Biochemist: A tryptophan sits on the helical face of our target, a DUF2383 domain-containing protein from Cytophagales. How does the nanobody meet it?

Target: MTHSREISHLNTLVSLHYDRIACYAQATDLLTPVAKGLDAAPFFAQLAQGCLHAVRELTAEIKRLGGVPAAAQTLGGKTLLLWMEVQTAVSGNALQTIMGSCLRMNRMAVRGYERAMGSQAAFSDTVRQQLLDQKIGLEATSTLIQTYKDLQRSYLVSEQV

Starting nanobody: QVQLQESGGGLVQAGGSLRLSCAASGQSFGTRSFGWFRQAPGKEREFVALIFGEGDITYYADSVQGRFTISRDNAETTVYLQMNSLKPEDTAVYYCAAFERSPRRKGELDVYWGQGTQVTVSS

A model of the two together, with the target as the first chain:
Amino acid sequence: MTHSREISHLNTLVSLHYDRIACYAQATDLLTPVAKGLDAAPFFAQLAQGCLHAVRELTAEIKRLGGVPAAAQTLGGKTLLLWMEVQTAVSGNALQTIMGSCLRMNRMAVRGYERAMGSQAAFSDTVRQQLLDQKIGLEATSTLIQTYKDLQRSYLVSEQV
Amino acid sequence: QVQLQESGGGLVQAGGSLRLSCAASGQSFGTRSFGWFRQAPGKEREFVALIFGEGDITYYADSVQGRFTISRDNAETTVYLQMNSLKPEDTAVYYCAAFERSPRRKGELDVYWGQGTQVTVSS
Repeated sequence: MTHSREISHLNTLVSLHYDRIACYAQATDLLTPVAKGLDAAPFFAQLAQGCLHAVRELTAEIKRLGGVPAAAQTLGGKTLLLWMEVQTAVSGNALQTIMGSCLRMNRMAVRGYERAMGSQAAFSDTVRQQLLDQKIGLEATSTLIQTYKDLQRSYLVSEQV
Repeated sequence: QVQLQESGGGLVQAGGSLRLSCAASGQSFGTRSFGWFRQAPGKEREFVALIFGEGDITYYADSVQGRFTISRDNAETTVYLQMNSLKPEDTAVYYCAAFERSPRRKGELDVYWGQGTQVTVSS
């Protein structure tokens, strides 16, 4: 029997994490010149490492099922990254654009988990718990991104002349 | 380097349509990304639509999704914004923009703006 439904859902999740990794890398590049207090590079590197951990777990299950792990981002993620770069260039509010885009990227990933767990795919209880744990981690990451955004806004307001 | 000239704006009744044009001069039209932005009085300039270089991938603001279509004609070096089902909330000056990756700074884009064209949608 093939495991094509399971492999397809898991590969979508891998691609969504690649979208998140790329978003955090771009956010680092765009925010490093302007970030205050808490440096952007170590913040986003920590978030990217969480994505890589999830990718390793998903990849292991895909291989166990006889599938080939995805290596590419989703089209939607690539499009959002291009939009983020353009909007940052034209907006006077780079912080809002960049952090909002990272939050939207995370919501896309959460929806991917919800679709996988709500599907007719035949995941084992162990894999279902793994997916739930990864989704909880995504939701915690959204809180960290919101907190970092709020901290950066506080620094920007306090620097008025 | 890049000069942009918008046209096609005007007064239209709600529910109507307009097609904006943005004539571009300068090099590399076919590989360049373009966008439309708009600014209503007393508001900040807001994103409307983008068309990306190779592949003509497009992206739209939620407020215009399904009503507006960005496109381009490489032979005419012109970018278009087809605006259907117009609402009074679409009233603004519409600006064409062209984007070029900065060779000096990673992650930065150089932006070239047109002069704008007024769109007024009456109820």

Structural biologist: Numbering each chain sequentially, the binder's Phe47, Leu50 and Tyr59 lie against that residue, Trp83, while CDR3 covers the target's Glu85, Val86 and Val90. All structures and binding changes here are computed, not measured.

Biochemist: Is the first trial, F52I/I57T/T58S/Y59E in CDR2, likely to harm binding?

Structural biologist: Yes, likely harmful. The starting design, our parent for now, uses this stretch to cover the target's Leu75, Thr79, Leu82 and Trp83. The variant has no reliable placement, so lost hydrophobic surface is only a guess.

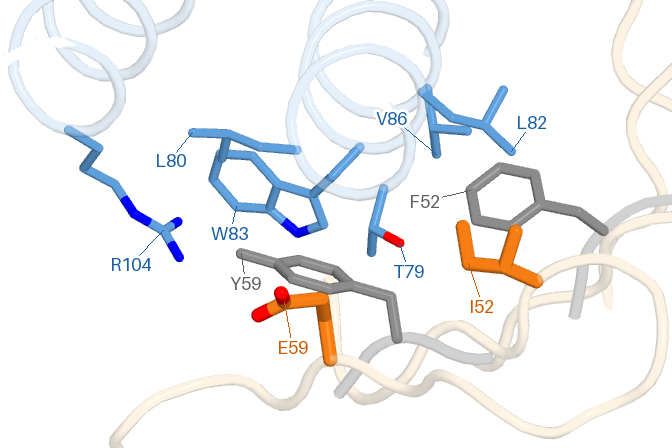
Y59E and F52I near the target's Leu82, Trp83 and Arg104, with old side chains gray, new ones orange and target residues blue. These views use one predicted model apiece and draw its polar contacts as dashes; the description keeps to bonds found in a majority of the models.

Biochemist: Tell me plainly whether G107V/L109H in CDR3 helps or harms.

Structural biologist: It harms predicted binding badly. In the parent, Gly107 grazes the target's Leu30 and Glu85, and Leu109 rests on Glu85 and Val86. Again the docking is uncertain, and neither mutation can be singled out.

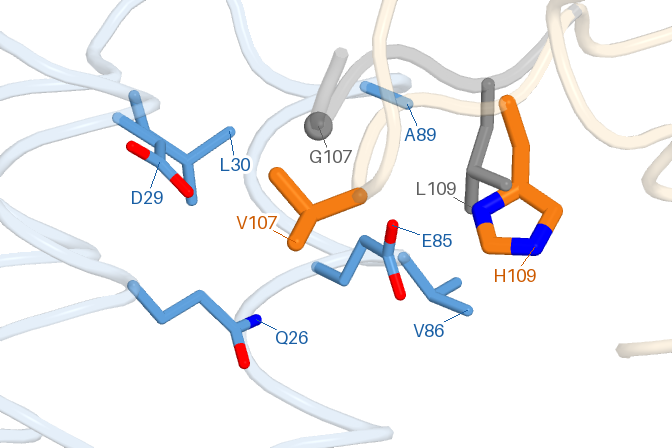
L109H and G107V, overlaid on the parent's pose, near the target's Leu30, Glu85 and Val86.

Biochemist: Could S33H/G55F/G107H/E108R cost the binder some grip?

Structural biologist: No, the modelled grip tightens, making this the parent. Unlike glycine, His107 reaches the target's Gln26, Asp29 and Leu30, hydrogen bonding to Asp29 and Glu85. Arg108 adds a hydrogen bond to Leu30's backbone, His33 in CDR1 brushes Leu82, and Phe55 makes no lasting contact. The binder's Lys106 loses its salt bridge to Asp29. Histidine plausibly suits those two carboxylates, but the four mutations share the credit.

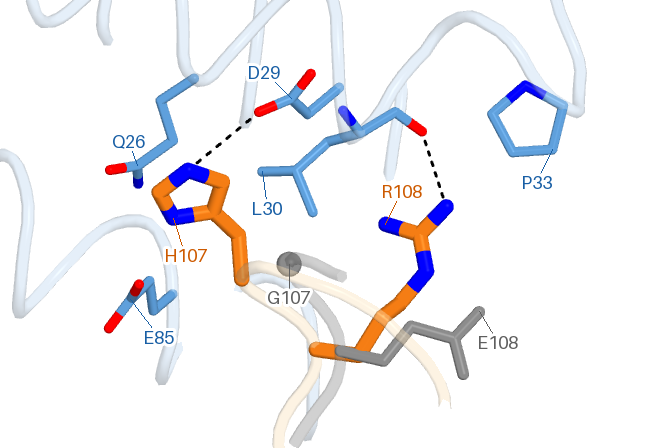
G107H and E108R beside the target's Gln26, Asp29, Leu30 and Glu85.

Biochemist: Is E54V in CDR2 likely to be harmful?

Structural biologist: Yes, probably. Glu54 only skims the target's Leu82, and valine loses even that. Elsewhere, the binder's Tyr59 leaves Thr79 and Arg108 loses its backbone hydrogen bond, suggesting an indirect effect through loop shape.

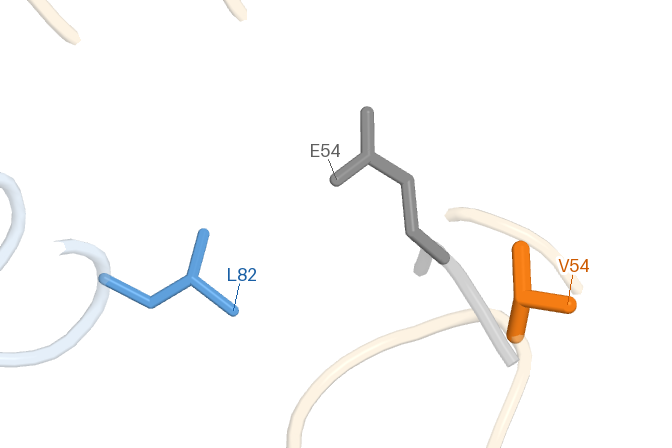
E54V near the target's Leu82.

Biochemist: Does R108L help or harm?

Structural biologist: It helps, by prediction, and is carried forward. Leucine gives up arginine's hydrogen bond and hardly reaches the target's Leu30. However, the binder's Leu50 now packs against Trp83, Phe99 against Ala89 and Arg105 against Pro33, so the whole nanobody may settle better.

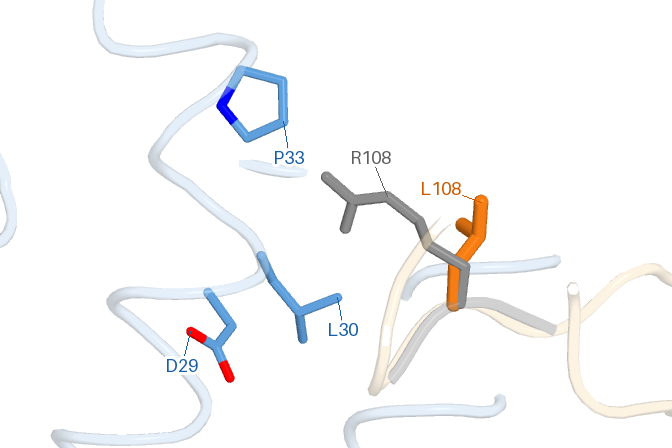
R108L near the target's Asp29, Leu30 and Pro33.

Biochemist: Could L109R loosen the grip?

Structural biologist: Yes, it is predicted to, so leucine stays. Arginine forms a salt bridge with the target's Glu85 but surrenders leucine's packing on Glu85 and Val86. A charge pair apparently cannot replace that nonpolar fit.

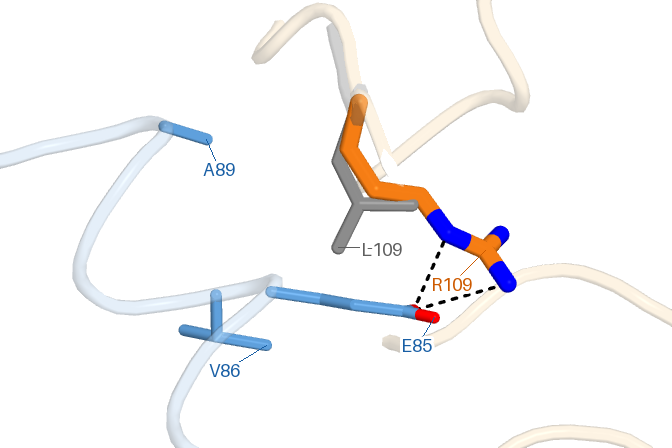
L109R beside the target's Glu85, Val86 and Ala89.

Biochemist: Is K106R/L108R likely to hurt binding?

Structural biologist: Yes, likely harmful. Arg106 turns lysine's faint contact with the target's Asp29 into a salt bridge, and Arg108 bonds to Leu30's backbone again. But the packing gained with Leu108 disappears, so the reversion may be enough to explain the loss.

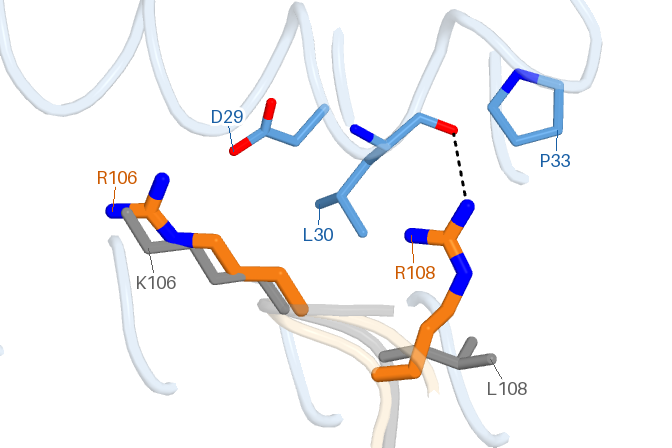
L108R and K106R near the target's Asp29, Leu30 and Pro33.

Biochemist: Plainly, does I57T help or harm?

Structural biologist: Neither, really, in the prediction, and the parent stands. Isoleucine packs against the target's Thr79, whereas the smaller, more polar threonine just brushes it and Leu75. The binder's Tyr59 also loses its hydrogen bond to the target's Arg104, at no evident cost.

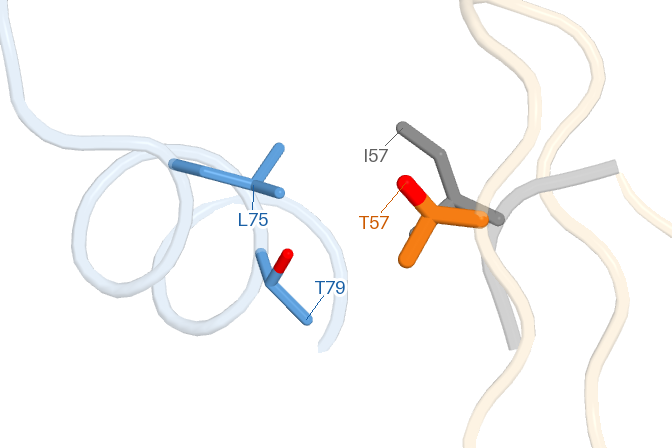
I57T near the target's Leu75 and Thr79.

Biochemist: Could Y59H/L109F cost some grip?

Structural biologist: Yes, the computed grip loosens sharply. His59 still meets the target's Trp83, without tyrosine's bond to Arg104, and Phe109 keeps leucine's partners, Glu85 and Val86. Such similar contacts don't explain so large a drop; either ring might fit poorly.

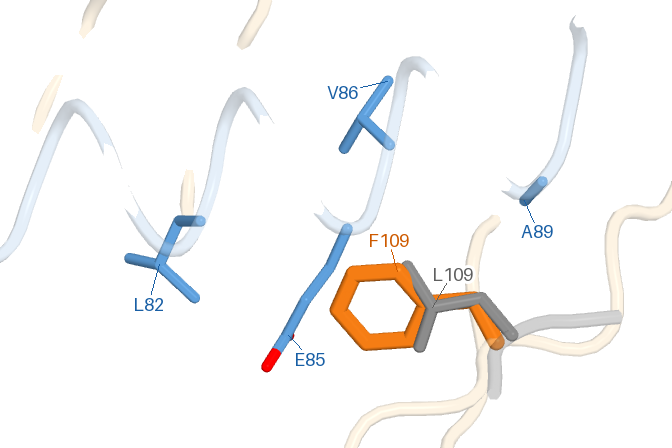
L109F beside the target's Glu85, Val86 and Ala89.

Biochemist: Is Y59F/R105Y likely to be harmful?

Structural biologist: Yes, it likely is. Phe59 stays on the target's Trp83 but lacks the hydroxyl that bonded to Arg104. Tyr105 lies against Pro33 as arginine did, minus the charge. That hydrogen bond looked dispensable earlier, so I wouldn't blame it alone.

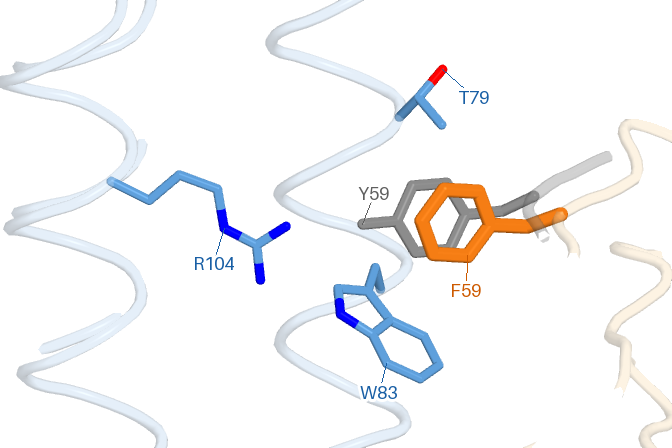
Y59F near the target's Thr79, Trp83 and Arg104.

Biochemist: Does F52D help or harm?

Structural biologist: It harms predicted binding. Aspartate still touches the target's Leu82, now joined by the binder's His33 and Leu50, while Tyr59's bond to Arg104 goes. A small, charged group is presumably a poor substitute for a ring beside leucine.

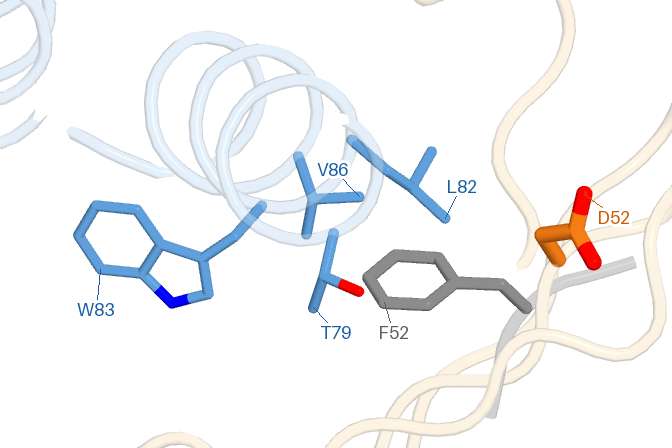
F52D near the target's Thr79, Leu82 and Trp83.

Biochemist: Could F52M weaken the hold?

Structural biologist: Yes, the modelled hold weakens greatly, although methionine keeps the target's Leu82 and adds Thr79. Hydrophobicity alone seems insufficient; phenylalanine's flat, rigid shape may matter. The contacts don't say why methionine fares worse than aspartate.

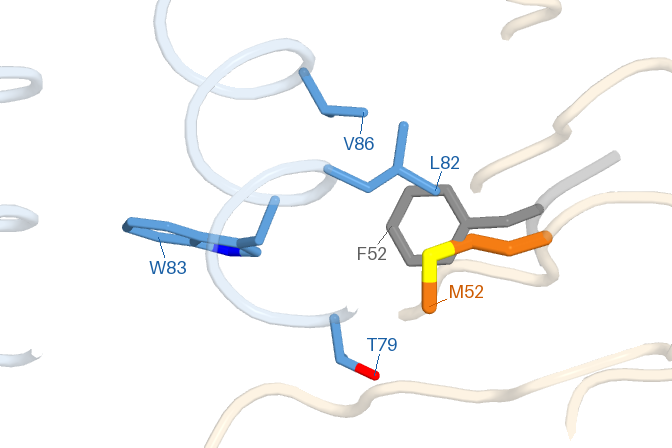
F52M near the target's Thr79, Leu82 and Trp83.

Biochemist: Is L50Y in CDR2 likely to do harm?

Structural biologist: Yes, likely a great deal. Tyrosine meets the same target residues as leucine, Trp83 and Val86. I infer that this central spot has little room for a larger ring and its hydroxyl.

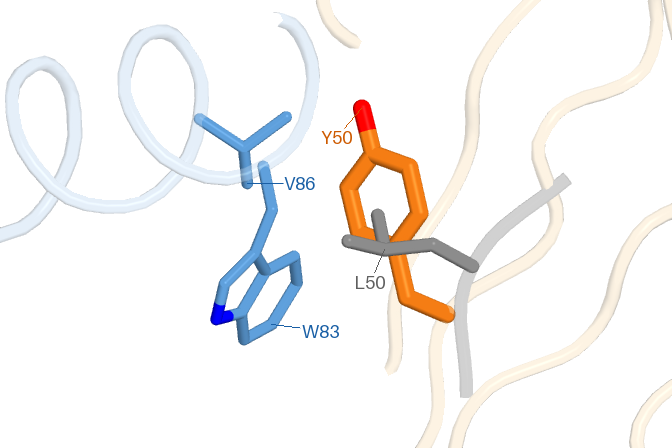
L50Y beside the target's Trp83 and Val86.

Biochemist: Tell me whether F34V/I57T helps or harms.

Structural biologist: It helps predicted binding and becomes the parent. Position 34 in CDR1 makes no stable target contact before or after, and Thr57 keeps the target's Thr79. The binder's His33 gains packing on Leu82, Phe52 on Thr79 and Phe55 on Leu75, though Tyr59's bond to Arg104 goes. Since I57T alone was about neutral, Val34 probably lets the loops resettle, perhaps together with Thr57.

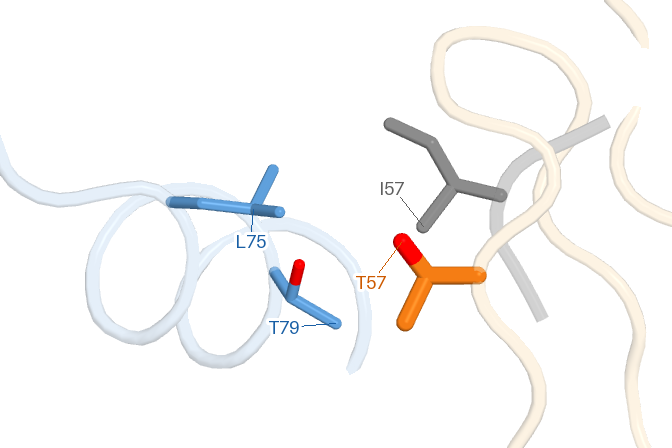
I57T near the target's Leu75 and Thr79.

Biochemist: Could L50Y/T57Y/Y59V/L109Y cost some grip?

Structural biologist: Yes, the predicted grip loosens drastically, leaving no dependable pose. The replaced residues covered the target's Thr79, Trp83, Glu85 and Val86. L50Y was already very damaging alone, and the others can't be judged separately.

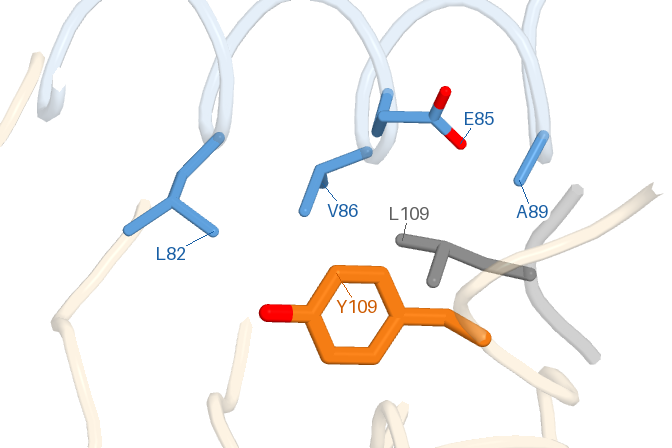
L109Y near the target's Glu85, Val86 and Ala89.

Biochemist: Which design comes out best?

Structural biologist: The one carrying S33H/F34V/G55F/I57T/G107H/E108L. Its predicted binding is far better than the start's, with moderate confidence in the interface.

Final nanobody: QVQLQESGGGLVQAGGSLRLSCAASGQSFGTRHVGWFRQAPGKEREFVALIFGEFDTTYYADSVQGRFTISRDNAETTVYLQMNSLKPEDTAVYYCAAFERSPRRKHLLDVYWGQGTQVTVSS

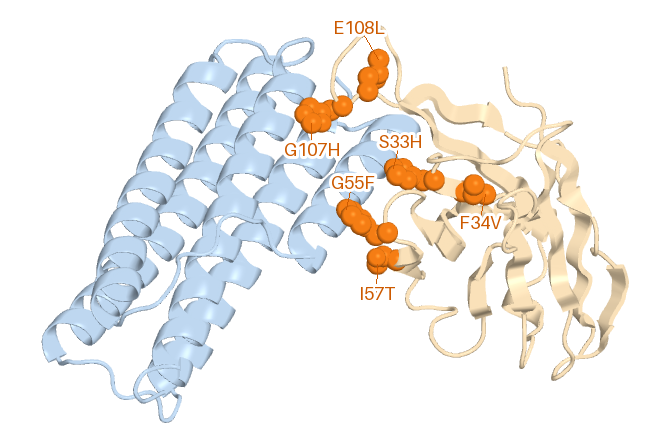
The final complex, with the target pale blue, the binder pale orange and side chains differing from the start as orange spheres.

Biochemist: So what does this target want from a binder?

Structural biologist: The predictions favor a closely fitted, largely nonpolar surface. Keep the binder's Leu50 on Trp83 and Val86, Phe52's ring on Leu82, and Leu109 on Glu85 and Val86. Phe47 and Tyr59 also cover Trp83, while Phe37, Phe99 and Trp113 cover Val90, though none was mutated alone.

At the acidic edge, the best design offers Arg101 to the target's Glu85 and His107 to Asp29 and Glu85. Away from the core, the predictions prefer leucine to arginine at binder position 108, glutamate to valine at 54, and Val34 paired with Thr57. Avoid extra bulk at 50, losing the ring at 52, and trading Leu109's packing for a salt bridge.